# Tuning an antibody Fv against a WGR domain-containing protein

The target is a WGR domain-containing protein from a marine sediment metagenome, possibly a single domain of it.

Target sequence: MTRLVVCRASETDTGNHYHREGEKRFYVTIIRDTRVGFLLGPYSNHQEAVDHVEHGRKLATGADFWADFDSFGTVSLPAEVSKRTVFGS

Starting Fv, numbered sequentially along each chain: VH: EVQLVESGGGLVQPGGSLRLSCAASGFSLSSAGMHWVRQAPGQGLEWVAYIGRYQDYTSYADSVKGRFTISADTSKNTAYLQMNSLRAEDTAVYYCARNSFYYSGGRRTTFMDYWGQGTLVTVSS VL: DIQMTQSPSSLSASVGDRVTITCRASQSIGNYLAWYQQKPGKAPKLLIYSASTLQSGVPSRFSGSRSGTDFTLTISSLQPEDFATYYCQQNGGYRGEWTFGQGTKVEIK

All structures and outcomes here come from computation, and none reflects a measured affinity.

## Step 1: Light Arg95 to Tyr

Light Arg95, in CDR-L3, has no consistent contact with the target. Changing it to Tyr is computed to be unfavorable, so the starting design remains the parent.

The mutant cannot be placed on the target with confidence, and the contacts don't explain why. The arginine may matter for the loop's shape or charge.

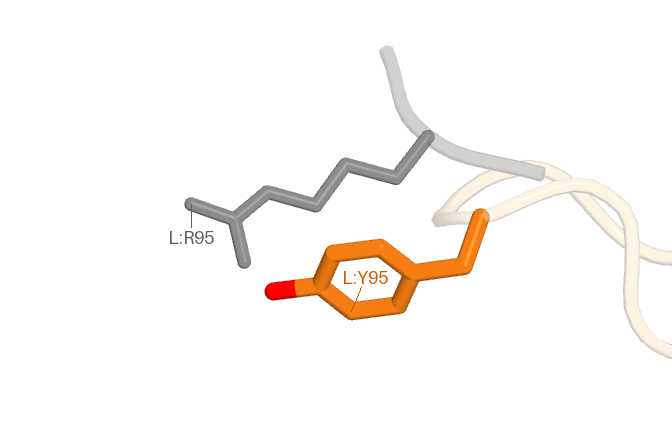
Light Arg95 to Tyr, with the old side chain gray and the new one orange; target residues, blue in these close-ups, are too distant to appear here. Only one of the repeated predictions is pictured each time, with dashes for its possible hydrogen bonds; some don't hold up in repeat predictions, and the text doesn't count them.

## Step 2: Heavy Tyr54 to Leu

Heavy Tyr54, in CDR-H2, rests against target Arg57, Asp68 and Phe72. Leucine here is computed to be strongly unfavorable, and the parent stays.

No reliable binding arrangement emerges for this mutant. A tyrosine ring offers a broad, flat face to arginine and aromatic neighbors, plus a hydroxyl suited to polar surroundings. The shorter, branched leucine offers neither, which probably costs the loop an anchor.

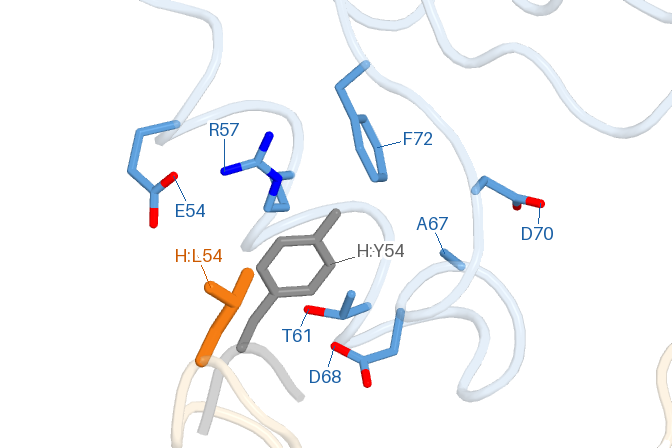
Heavy Tyr54 to Leu, with target Glu54, Arg57, Thr61, Ala67, Asp68, Asp70 and Phe72.

## Step 3: Heavy Tyr57 to Phe

Also in CDR-H2, heavy Tyr57 lies against target Phe65. The mutation to Phe is computed to be neutral and is not kept.

Phenylalanine makes the same contact with target Phe65. Since the two side chains differ only by a hydroxyl, the ring appears to be the useful part.

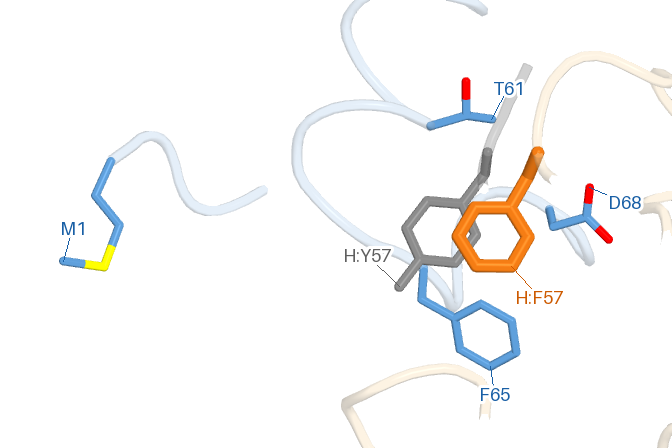
Heavy Tyr57 to Phe, near target Met1, Thr61, Phe65 and Asp68.

## Step 4: Heavy Phe101 to Val

Heavy Phe101, in CDR-H3, packs against target Phe69. With valine in its place, the computed result is about even, so the parent is unchanged.

The smaller side chain still reaches target Phe69, and the loop's other contacts rearrange. Heavy Tyr103 leaves target Arg32 and hydrogen bonds to the backbone of target Phe69. Heavy Arg108 gains a hydrogen bond to the backbone of target Trp66 and a salt bridge with target Asp70. These polar gains may offset the smaller hydrophobic surface.

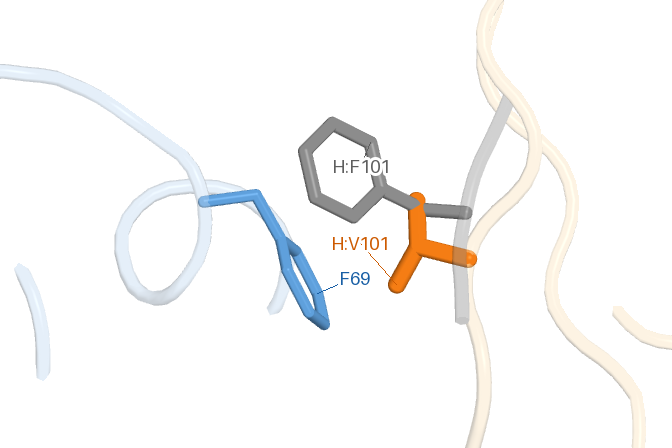
Heavy Phe101 to Val, beside target Phe69.

## Step 5: Light Tyr32 to Leu and light Tyr94 to Asp

Light Tyr32, in CDR-L1, makes no lasting target contact, while light Tyr94, in CDR-L3, only grazes target Trp66. Together, Leu at 32 and Asp at 94 are computed to be favorable, and the double mutant becomes the parent.

Light Leu32 now packs against target Trp66, and light Asp94 brushes target Phe65 and Trp66. Hydrophobic cover for the tryptophan is a plausible benefit, as is less bulk beside it. Neither mutation is tested alone, so the credit belongs to the pair.

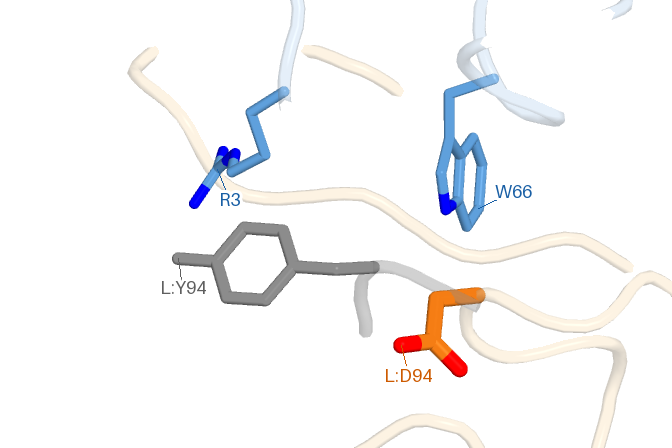
Light Tyr94 to Asp, with target Arg3 and Trp66.

## Step 6: Heavy Asp56 to Glu

In CDR-H2, heavy Asp56 forms a salt bridge with target Arg57 and leans on target Lys58. Lengthening it to Glu is computed to make little difference, and Asp stays.

Glutamate preserves both contacts but also brings its negative charge close to target Glu54. In this parent's pose there seems to be room for the extra methylene, though nothing is gained by it.

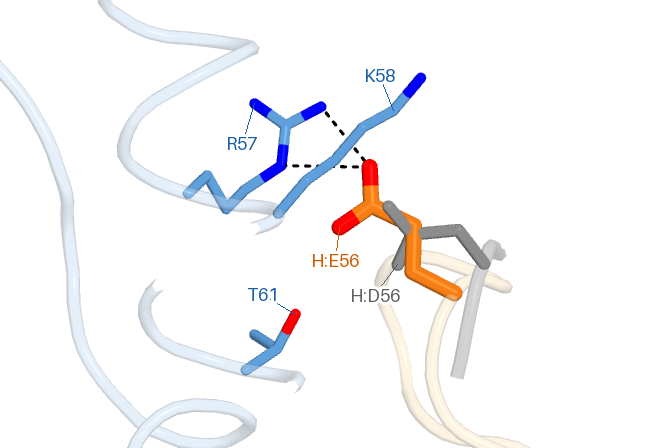
Heavy Asp56 to Glu, with target Arg57, Lys58 and Thr61.

## Step 7: Heavy Thr110 to Val

Heavy Thr110, in CDR-H3, sits against target Trp66 and Phe69. Valine is computed to be favorable here and is carried forward.

Heavy Val110 packs against target Trp66, though not Phe69 in this model, and heavy Phe101 now reaches that tryptophan too. Valine has nearly the shape of threonine, with a methyl replacing the hydroxyl. Removing a polar group from an aromatic patch likely makes the patch easier to bury.

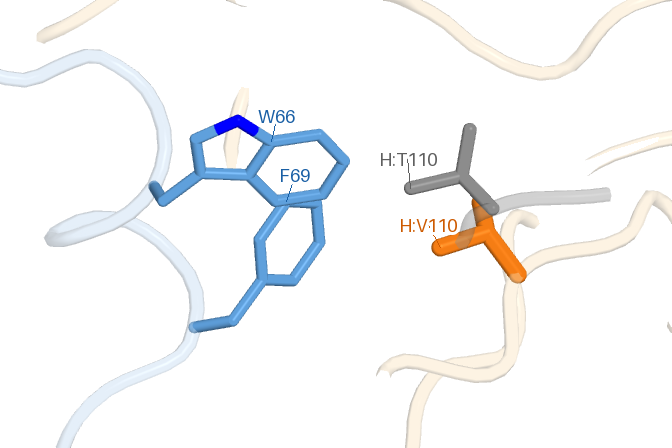
Heavy Thr110 to Val, next to target Trp66 and Phe69.

## Step 8: Light Thr53 to Ser

Light Thr53, in CDR-L2, does not engage the target in any regular way. The computed effect of Ser is negligible, and the mutation is dropped.

Serine doesn't engage it either, so losing the methyl group has no evident consequence in this parent.

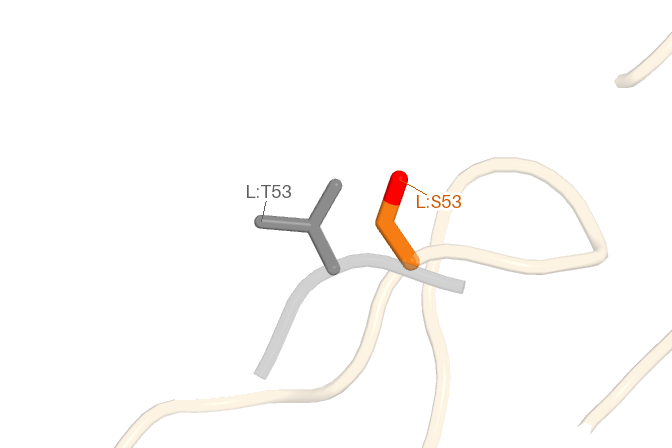
Light Thr53 to Ser, with no target residue near enough to draw.

## Step 9: Heavy Ser104 to Arg

Heavy Ser104 belongs to CDR-H3 but has no stable partner on the target. Arginine at this position is computed to be neutral, which leaves the parent as it is.

Despite its length and charge, the new side chain finds no partner either. It probably stays in solvent.

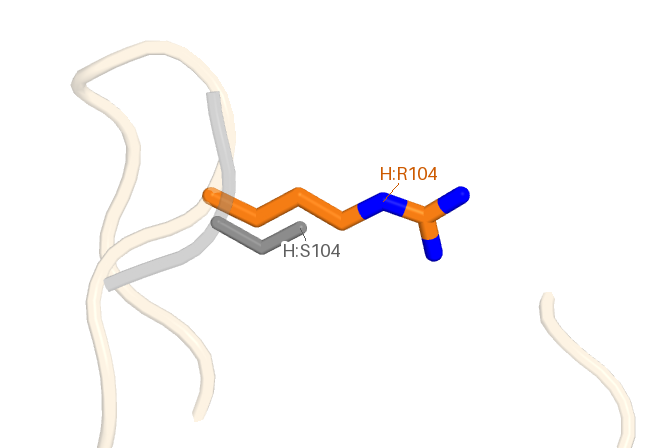
Heavy Ser104 to Arg, with no target residue in drawing range.

## Step 10: Light Gly92 to Asp

Light Gly92, in CDR-L3, makes glancing contact with target Trp66. Its mutation to Asp is computed to be favorable, giving a new parent.

The aspartate has no persistent target contact, but the Fv shifts on the target. Heavy Arg53 gains packing against target Asp68, heavy Tyr54 gains packing against target Thr61, and heavy Asp56 adds a salt bridge with target Lys58. In exchange, heavy Tyr50 loses its hydrogen bond to target Asp68, and heavy Arg53 loses those to the backbone of target Phe69 and Asp70.

The benefit therefore looks indirect. Replacing a flexible glycine may restrict CDR-L3 and encourage a pose that seats CDR-H2 better against the target's helical surface.

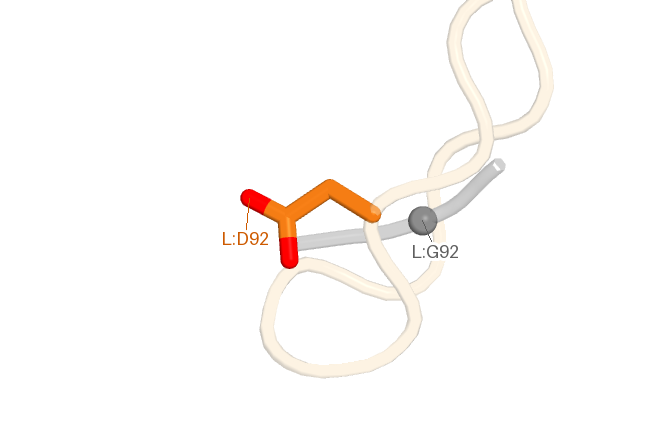
Light Gly92 to Asp, with the old binder overlaid on the new pose and no target residue close enough to show.

## Step 11: Heavy Asp56 to Glu and light Asn91 to Thr

Heavy Asp56 now forms salt bridges with target Arg57 and Lys58, and both hydrogen bonds to and packs against target Thr61. Light Asn91, in CDR-L3, has no consistent target contact. The combination of heavy Glu56 and light Thr91 is computed to be highly unfavorable, and neither is kept.

Glutamate retains the bridge to target Arg57 and the hydrogen bond to Thr61, but only packs against Lys58. Light Thr91 stays out of contact. Elsewhere, heavy Arg108 loses a salt bridge with target Asp33, and light Asp94 approaches the like-charged target Asp64. Poorer charge pairing may be responsible, but this step alone cannot divide the blame.

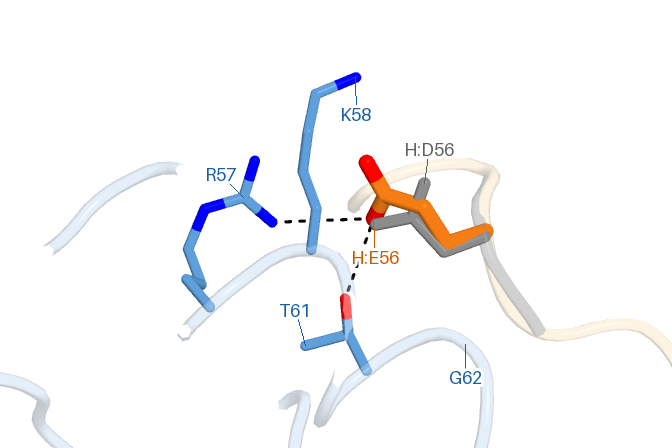
Heavy Asp56 to Glu, with target Arg57, Lys58, Thr61 and Gly62.

## Step 12: Light Thr53 to Ser

Light Thr53 still has no regular contact with the target. On the current parent, Ser is computed to be unfavorable, so Thr remains.

Serine makes no contact either, leaving the loss unexplained. The same mutation is neutral in step 8, so the difference may reflect the changed background or variability in the prediction.

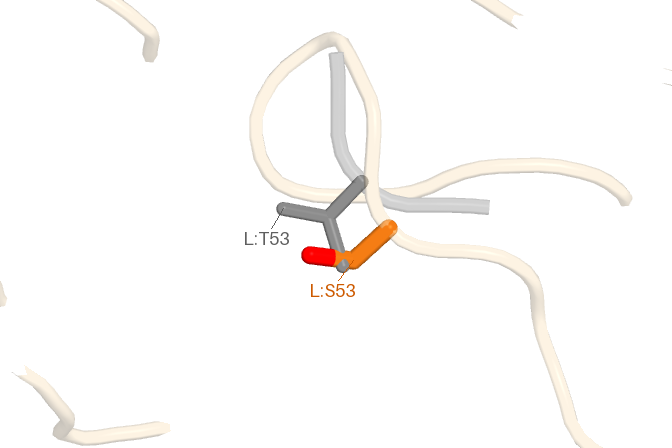
Light Thr53 to Ser, again with no target residue near enough to draw.

## Step 13: Heavy Asp56 to Glu

This time heavy Asp56, which engages target Arg57, Lys58 and Thr61, is the only residue changed. Glutamate is computed to be strongly unfavorable, and the parent keeps Asp.

The salt bridges and hydrogen bond disappear, leaving only packing against target Lys58. This mutation is thus enough to produce a large loss like that of step 11. Its neutrality in step 6 suggests that the pose matters: since the shift, aspartate seems to fit so closely that an extra methylene misplaces the carboxylate.

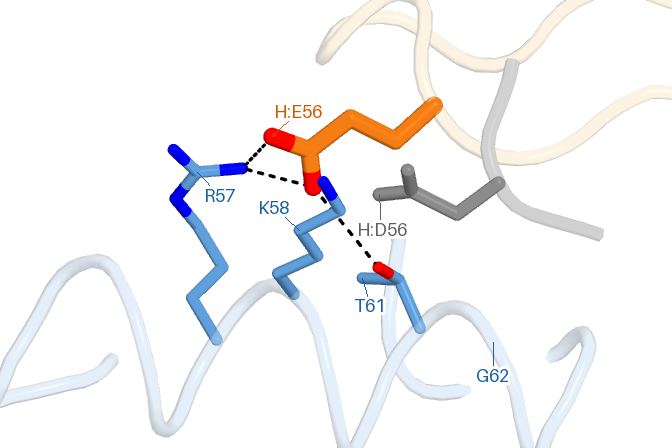
Heavy Asp56 to Glu as a single mutation, with target Arg57, Lys58, Thr61 and Gly62.

## Step 14: Heavy Asp56 to Asn

Starting from the same contacts with target Arg57, Lys58 and Thr61, heavy Asp56 becomes Asn. The result is computed to be unfavorable, though less so than with Glu, and is not carried forward.

Asparagine keeps the hydrogen bond to target Thr61, packs against target Lys58 and hydrogen bonds to its backbone. The salt bridges at this position are gone, and a new one between light Asp94 and target Arg3 doesn't make up for them. In this pose, both length and charge appear to count.

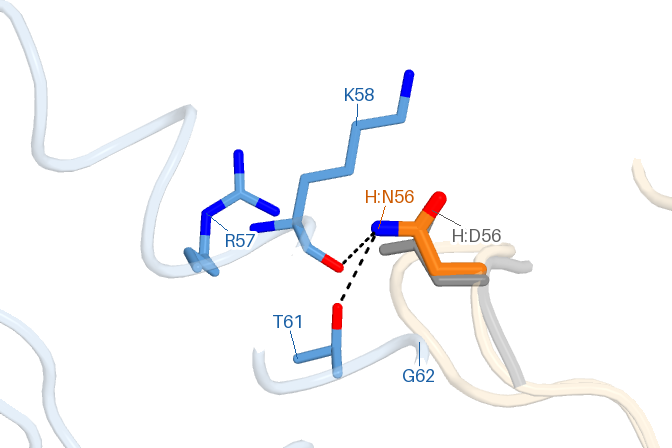
Heavy Asp56 to Asn, with target Arg57, Lys58, Thr61 and Gly62.

## Step 15: Light Trp98 to Phe

Light Trp98, in CDR-L3, packs against target Phe65. Phenylalanine is computed to be favorable, and this mutant becomes the parent.

The smaller ring keeps the contact with target Phe65. The only new interaction puts light Asp94 near target Asp64, which should be repulsive, so the contacts don't account for the gain. A more compact ring may simply fit better.

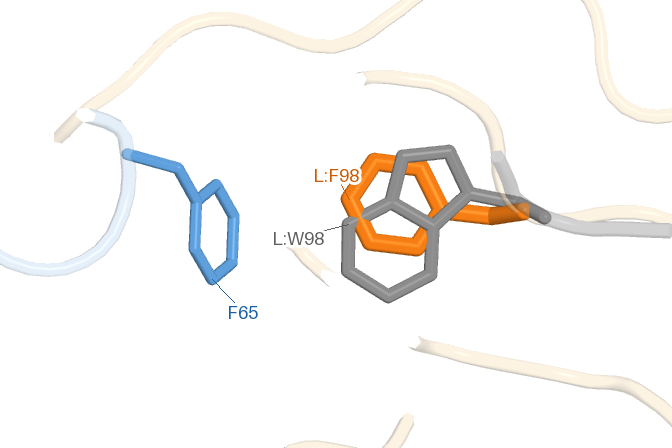
Light Trp98 to Phe, against target Phe65.

## The resulting design

The best design is the parent from step 15. It carries heavy Thr110 to Val and, on the light chain, Tyr32 to Leu, Gly92 to Asp, Tyr94 to Asp and Trp98 to Phe. It is computed to be far more favorable than the start, with a confidently predicted interface.

Final sequence: VH: EVQLVESGGGLVQPGGSLRLSCAASGFSLSSAGMHWVRQAPGQGLEWVAYIGRYQDYTSYADSVKGRFTISADTSKNTAYLQMNSLRAEDTAVYYCARNSFYYSGGRRTVFMDYWGQGTLVTVSS VL: DIQMTQSPSSLSASVGDRVTITCRASQSIGNLLAWYQQKPGKAPKLLIYSASTLQSGVPSRFSGSRSGTDFTLTISSLQPEDFATYYCQQNDGDRGEFTFGQGTKVEIK

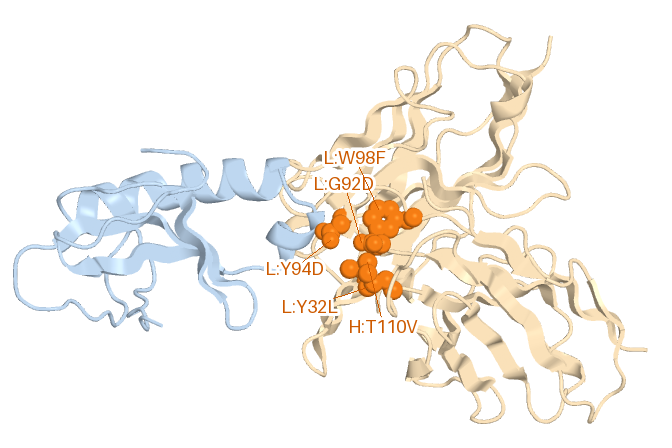
The final complex, with the target pale blue, the binder pale orange and the side chains that differ from the start as orange spheres.

## What this target wants from a binder

The predictions favor hydrophobic cover for the target's helical Phe65, Trp66 and Phe69. Heavy Tyr50, heavy Tyr57 and light Phe98 meet Phe65, heavy Phe101 meets Trp66 and Phe69, and heavy Val110 touches the whole patch. Bigger is not necessarily better: Phe is preferred to Trp at light 98, and Val matches Phe at heavy 101. At heavy 110, Val is preferred to the polar Thr, while heavy 57 does as well without its hydroxyl.

Around target Arg57, Lys58, Thr61 and Asp68, the predicted requirements are stricter. They favor the aromatic Tyr at heavy 54 and a short acid at heavy 56, with heavy Arg53 hydrogen bonding to target Asp68. At the edge, heavy Arg108 pairs with target Asp33 and Asp70, although it is never varied. Light Asp94 hydrogen bonds to target Trp66, and light Asp92 seems to help through the pose.

The mutations to avoid, by these predictions, are Leu at heavy 54 and, once the pose has shifted, a longer or uncharged residue at heavy 56. Positions without contacts, such as light Arg95 and Thr53, are not automatically free to change, and a mutation tolerated in one parent needs rechecking in the next.